The target was the anti-anti-sigma factor from Lentzea xinjiangensis.

Target sequence: MPCLLELAESERMTLRGCDSTTASQRMLRVRSSRPEPTRTIVELIGEVDMSTTCDLAAQLHTHLEESRRLVIDMSKLRFLSASGLNVLVAASNDARERGVPLSLKGGDVVQHVFEVAGLRAYFDFVDG

Starting minibinder sequence: SRAARLNRKVKDVSKGAIREMLRQMGSREDRIQNAKDFLKLQYKIAKDPEAKEEIRERARKIIKLLKEILKELQ

A model of the two together, with the target as the first chain:
């Protein structure tokens, strides 16, 4: 249940005093790997919310500068806020300007969020 | 039947899905802020000339639903 506490953008939801309990784990971990010389995978683990979006945006920018092809893997992401979606849209625009192919990977839950938000077709989703 | 399926998706299922997604985001105040952020994003999509018309039309329908949900959240 901790992964469903809705803590991302809800600093105010943490009720001014409950936030420390909900932040007991690192809310977002970003791990990168390069399985091939021209392809970088950036794995997002945990929750993307207003408290983590600035760090995420900065890291995605760095990877877009350094990569010839980028995959953002959200298969282990437990939560994705509207602010996180905005970061992903901005990253897509940045990738387009740089000529870096960008793909998203996510499980059914994440893909459902994109479908509900009307963004499923706006991005290139991959299965593997 | 195709028109009926599309209408149901936009009106009942899609609104319920948006509401549930927002509910998972936290408090009523957080849901209000996320709904406003979704609305802002959908306006950007609806006006994006590089987006397919189907995507723009869906964005406009989602805008309508988000405005209704925002009124409910107050």
């Amino acid at each position: 249940m901790p992964c469903l506490l809705e803590l991302a953008e809800s600093e105010r939801m943490t009720l001014r005093g409950c936030d420390s309990t909900t932040a007991s784990q690192r809310m977002l971990r970003v791990r990168s790997s390069r399985p091939e010389p021209t392809r970088t995978i950036v794995e997002l683990i945990g929750e993307v919310d207003m408290s983590t979006t600035c760090d995420l945006a900065a890291q995605l920018h760095t990877h877009l500068e350094e990569s010839r092809r980028l995959v953002i893997d959200m298969s282990k992401l437990r939560f994705l806020s509207a602010s996180g979606l905005n970061v992903l849209v901005a990253a897509s625009n940045d990738a387009r300007e740089r000529g870096v192919p960008l793909s998203l990977k996510g499980g059914d839950v994440v893909q459902h969020v994109f479908e509900v938000a009307g963004l499923r077709a706006y991005f290139d989703f991959v299965d593997g | 039947s195709r028109a009926a399926r599309l209408n149901r998706k936009v009106k009942d299922v899609s609104k319920g899905a948006i509401r549930e997604m927002l509910r998972q985001m936290g408090s009523r105040e957080d849901r209000i802020q996320n709904a406003k952020d979704f609305l802002k994003l959908q306006y950007k999509i609806a006006k994006d000339p590089e987006a397919k018309e189907e995507i723009r039309e869906r964005a406009r329908k989602i805008i309508k639903l988000l405005k209704e949900i925002l009124k409910e959240l107050q």

All structures, and the effects of all sequence changes, were inferred by computation rather than measured.

## Round 1: Q42K

When introduced into the starting design, the first baseline, Q42K was predicted to impair binding. Q42, in the binder's second helix, had formed a hydrogen bond to the backbone of target A117. With lysine there, the complex could not be modelled reliably. A charged group may have been a poor substitute for the neutral amide beside this largely nonpolar stretch of the target. The swap was dropped.

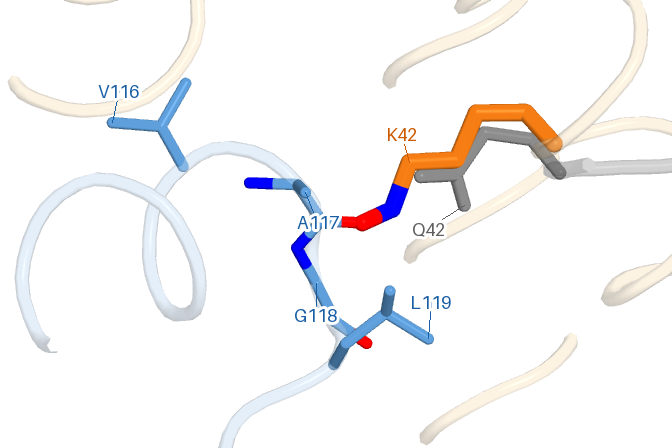
Q42K near target V116, A117, G118 and L119, with the old side chain gray, the new one orange and target residues blue. Dashes in these pictures mark polar contacts in a single prediction; the text counts only contacts that most of the models share.

## Round 2: A17L

In the A17L variant, predicted recognition of the target was essentially intact. A17, in the binder's first helix, had rested against target V116, whereas leucine found no lasting partner. The binder shifted: its I55 left target A121, but its V10 reached target E115 and its R58 hydrogen-bonded to the V116 backbone. These changes may have offset one another, and the baseline kept alanine.

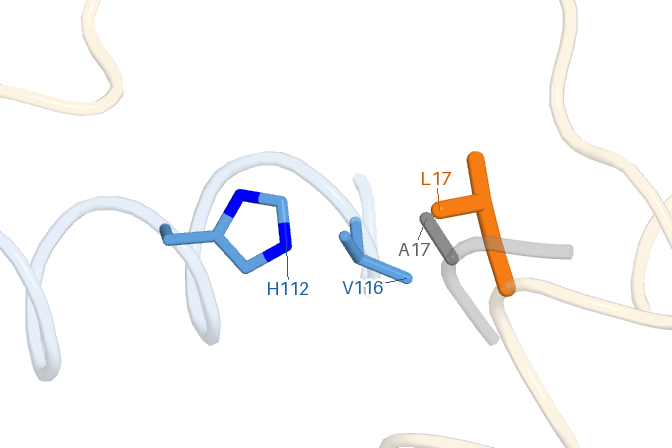
A17L shown with target H112 and V116.

## Round 3: M21I

M21I was evaluated next, and this binder was predicted to bind about as strongly as the baseline. The first-helix methionine had lain against target V113 and V116. Isoleucine kept those contacts in a shifted pose and added target H112, suggesting that either hydrophobic side chain could cover the valines. The swap was not adopted.

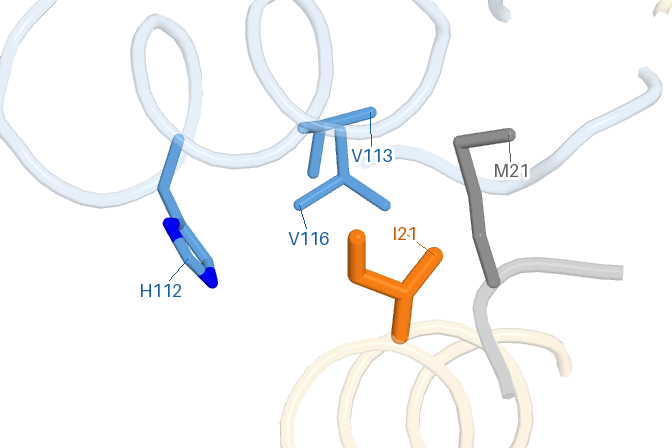
M21I shown with target H112, V113 and V116.

## Round 4: M25S

Following M25S, the binder was expected to hold the target about as tightly as the baseline. M25, in the binder's first helix, had packed against target F79 and S81, while the shorter serine only grazed F79. That packing apparently contributed little in this design. Methionine nevertheless stayed.

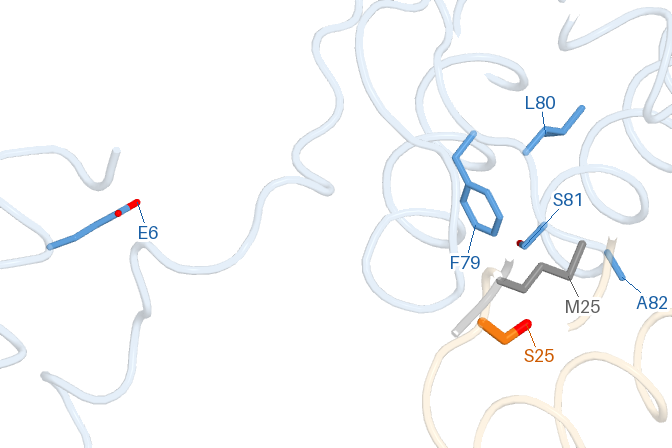
M25S shown with target F79, L80, S81 and A82.

## Round 5: E29W and I55R

Against the target, the form with E29W and I55R was predicted to perform worse than the baseline. Binder E29, in a loop, had lacked a steady partner, while I55, in the third helix, had leaned on target A121. The variant gave no dependable pose. A long, charged arginine may have suited that small nonpolar contact poorly, but the tryptophan could also have been responsible. Both swaps were discarded.

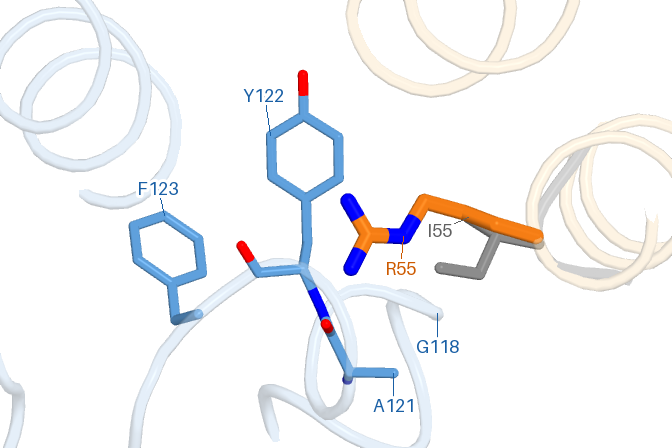
I55R laid onto the earlier design's pose, with target G118, A121, Y122 and F123.

## Round 6: Q24H and N34I

Swapping in Q24H and N34I left a weaker predicted binder. Its first-helix Q24 had only brushed target F79, whereas its second-helix N34 had packed against target A82 and hydrogen-bonded to that residue's backbone. The variant could not be placed with confidence. An isoleucine side chain cannot form such a bond, which offered a possible explanation, although the swaps were not separated. Neither was kept.

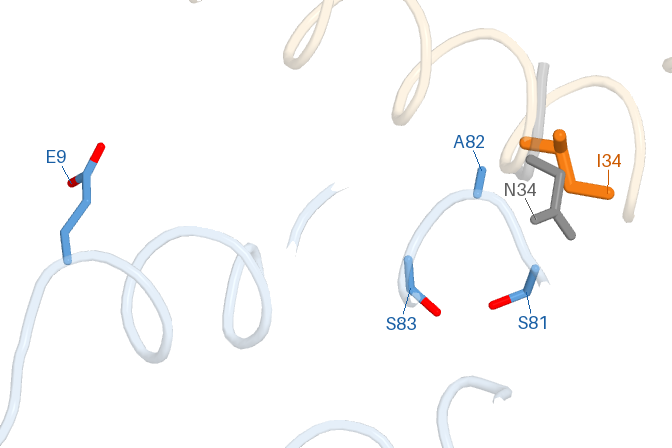
N34I shown with target E9, S81, A82 and S83.

## Round 7: E50N and I55V

When introduced together, E50N and I55V greatly improved predicted binding. Binder loop residue E50 had scarcely reached target R96, but asparagine settled against it. In the third helix, valine retained isoleucine's contact with target A121 and added target Y122.

The pose shifted, bringing binder I45 onto target V89 and binder A51 onto Y122. Meanwhile, binder N34 lost its hydrogen bond and packing with target A82, and binder F38 left target L85. The smaller valine may have allowed a closer fit around the tyrosine, but neither swap could be credited alone. This variant became the baseline.

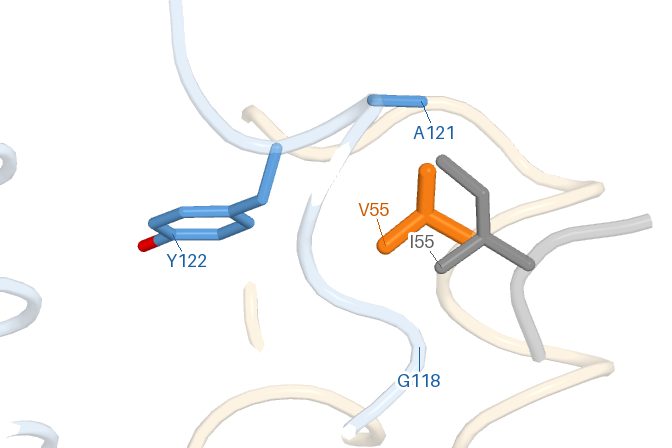
I55V shown with target G118, A121 and Y122.

## Round 8: Q42D

In the Q42D variant, modelled recognition was poorer than in the new baseline. Aspartate lost glutamine's hydrogen bond to the target A117 backbone and hardly reached that residue. Elsewhere, binder I18 replaced A17 against target V116, and binder N34 and F38 engaged target A82. Together with Q42K, this suggested that the site disfavored charge of either sign. Glutamine remained.

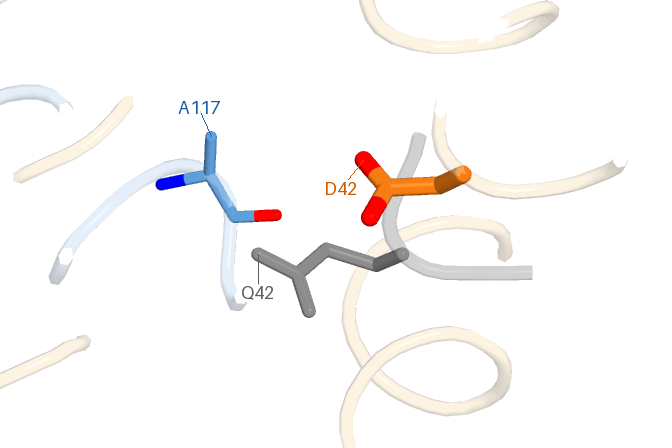
Q42D shown with target A117.

## Round 9: E29R and D37P

Evaluated as a pair, E29R and D37P gave far weaker computed binding than the baseline. Binder loop residue E29 had by now formed a hydrogen bond to the backbone of target M50, while second-helix D37 had skimmed target M50, A82 and N86. No reliable complex emerged. Proline, which lacks a backbone amide hydrogen, may have disrupted the helix, and the charge reversal may have disturbed the loop's bond. Both were dropped.

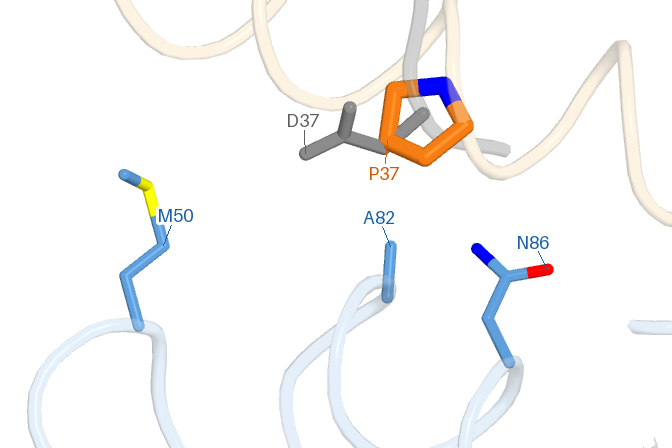
D37P shown with target M50, A82 and N86.

## Round 10: N34S

Following N34S, the binder was predicted to bind far more tightly. This second-helix position made only glancing contact with target A82, both before and after the swap. Binder E29 also came close to target D49, a pairing of like charges that would ordinarily be unfavorable. The contacts therefore did not explain the gain. N34S joined E50N and I55V in the baseline.

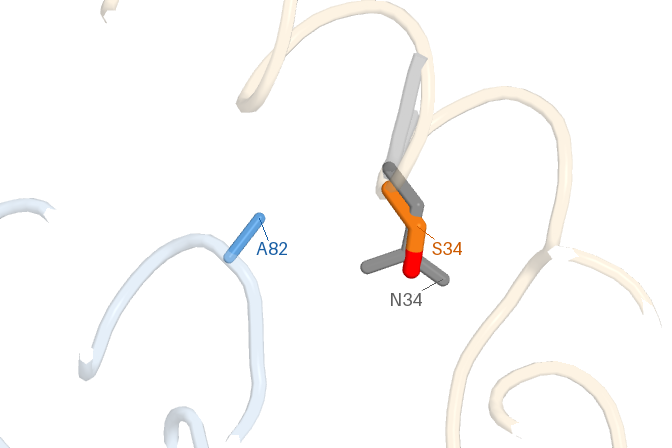
N34S shown with target A82.

## Round 11: K40N and I45R

The form carrying K40N and I45R performed far worse than the baseline in the predictions. In the binder's second helix, K40 had made no steady contact, but I45 had nestled among target V89, L119 and Y122. The variant's placement was uncertain. Putting a charged arginine into this hydrophobic patch seemed the likelier cause, although K40N was not tested alone. The baseline stood.

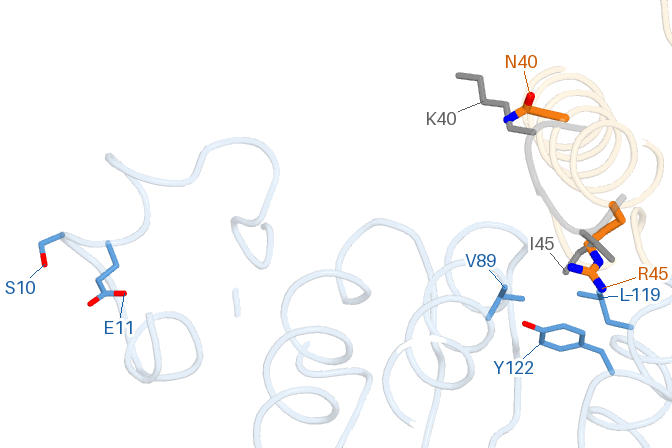
I45R and K40N shown with target S10, E11, V89, L119 and Y122.

## Round 12: R23E

Swapping in R23E weakened predicted binding. Neither arginine nor glutamate at this first-helix position steadily touched the target. Nearby, however, binder M25 lost its packing with target S81, and binder R28 lost both its salt bridge to target E47 and its contact with target F79. The charge reversal thus appeared to act indirectly, perhaps by unsettling this end of the helix. Arginine was retained.

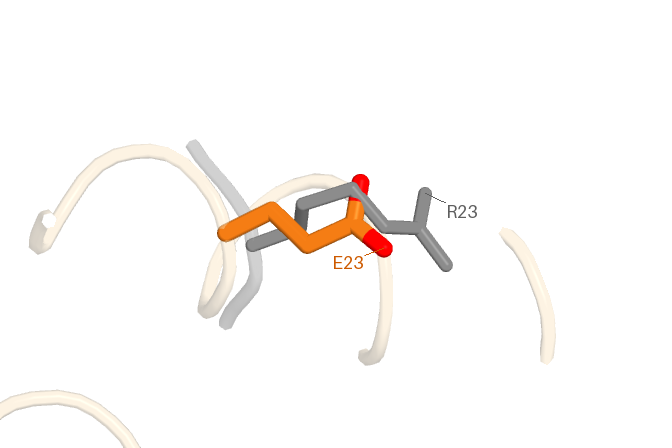
R23E, with no target residue close enough to be drawn.

## Round 13: I18L and Q42M

When introduced into the baseline, I18L and Q42M had no clear effect on computed binding. In the first helix, leucine packed against target V116, which isoleucine had only grazed. In the second, methionine exchanged glutamine's hydrogen bond to target A117 for contact with target L119. Added nonpolar packing may have compensated for the bond, which was apparently dispensable in this pairing. Neither swap was carried forward.

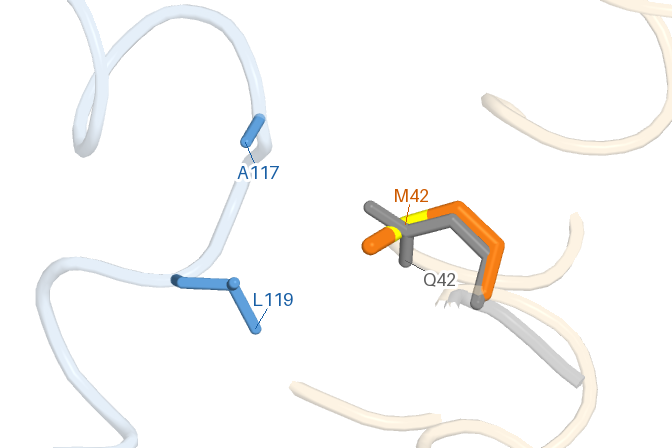
Q42M shown with target A117 and L119.

## Round 14: A51L and V55I

In the variant with A51L and V55I, predicted recognition was much poorer. Leucine preserved the binder loop's contact with target Y122, but the restored third-helix isoleucine lost Y122 and barely reached target A121. As the pose shifted, binder A17, M21 and I45 parted from target V116, V113 and V89, respectively. New contacts from binder L41 to target L119 and from binder R58 to the target E115 backbone did not compensate. Extra bulk may have crowded the fit around Y122. Both swaps were rejected.

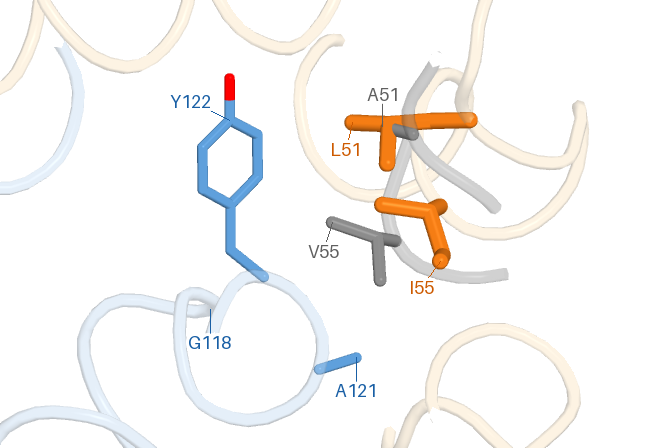
V55I and A51L shown with target G118, A121 and Y122.

## Round 15: I45N and V55I

I45N and V55I were evaluated together, and the binder was expected to bind far more weakly than the baseline. Its I45 had covered target V89, L119 and Y122, and its V55 had met target A121 and Y122. The variant had no trustworthy pose. Polar asparagine probably matched the hydrophobic patch poorly, though V55I, shared with the previous round, may also have contributed. Neither was adopted.

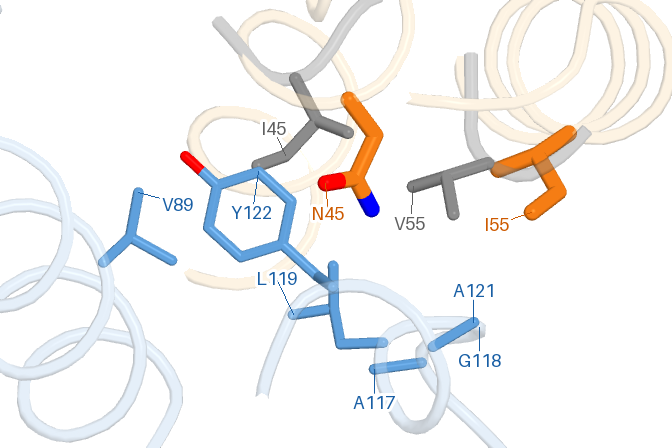
I45N and V55I laid onto the earlier design's pose, with target V89, L119, A121 and Y122.

## Round 16: K44N and I45F

Following K44N and I45F, the binder was predicted to hold the target far less tightly. Its K44, beside I45 in the second helix, had hydrogen-bonded to target N86. The new contacts could not be established with confidence. Asparagine may have been too short to reach N86, and phenylalanine, although hydrophobic, too bulky for isoleucine's place among target V89, L119 and Y122. The baseline was unchanged.

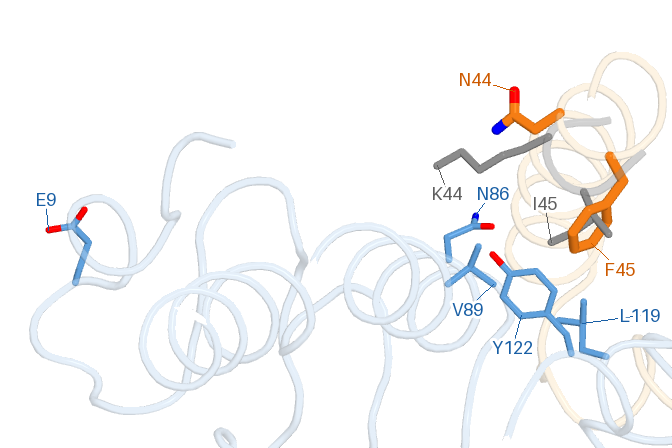
I45F and K44N shown with target N86, V89, L119 and Y122.

## Round 17: A17F and K44I

Against the target, the form with A17F and K44I was predicted to perform far worse than the baseline. Binder A17 had sat against target V116, and binder K44 had bonded to target N86. No convincing pose was found. The isoleucine side chain could not supply that hydrogen bond, and phenylalanine may have demanded more room than the leucine tolerated earlier. Their effects could not be separated, and both were discarded.

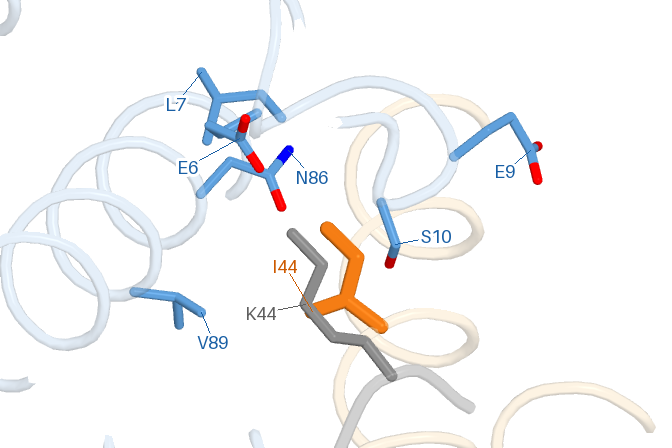
K44I shown with target E9, S10, N86 and V89.

## The resulting design

The best design came from round 10 and carried N34S, E50N and I55V. It was predicted to bind far better than the starting design, with a confidently modelled interface.

Final sequence: SRAARLNRKVKDVSKGAIREMLRQMGSREDRIQSAKDFLKLQYKIAKDPNAKEEVRERARKIIKLLKEILKELQ

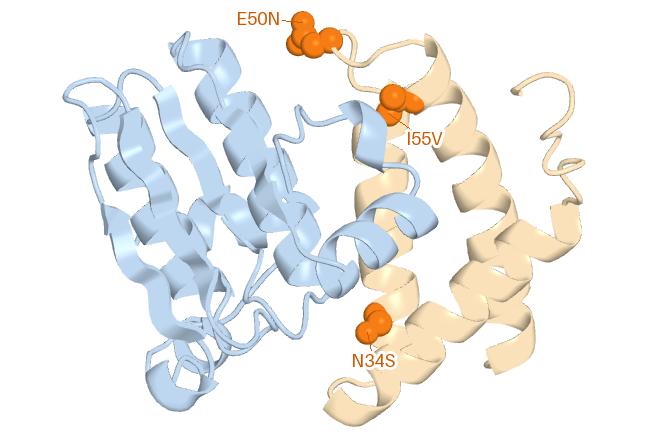
The final complex, with the target pale blue, the binder pale orange and side chains that differ from the start as orange spheres.

## What the target wanted from a binder

The predictions favored hydrophobic coverage of the target's nonpolar helical surface. Binder F38, L41 and I45 together covered target L85, V89, A117, L119 and Y122, while binder A17 and M21 met the patch formed by target V113 and V116. Small side chains at binder positions 51 and 55 appeared to suit target Y122, in combination with binder N50 against target R96. Serine at binder position 34 gave the only gain traceable to a single swap, for reasons the contacts did not reveal.

Around this core, the favored design placed polar side chains: binder R28 paired with target E47, binder K44 with target N86, and binder D48 with target Y122. Binder position 42 did best uncharged, either as glutamine bonding to the target A117 backbone or, alongside I18L, as methionine. In the starting design, positions 21 and 25 tolerated isoleucine and serine, respectively.

The predictions disfavored charge at binder position 42 and charge reversal at 23, even though the latter made no steady contact. On the less certain evidence of paired swaps, they also argued against replacing binder K44 or I45, enlarging positions 51 and 55, and putting proline within the second helix.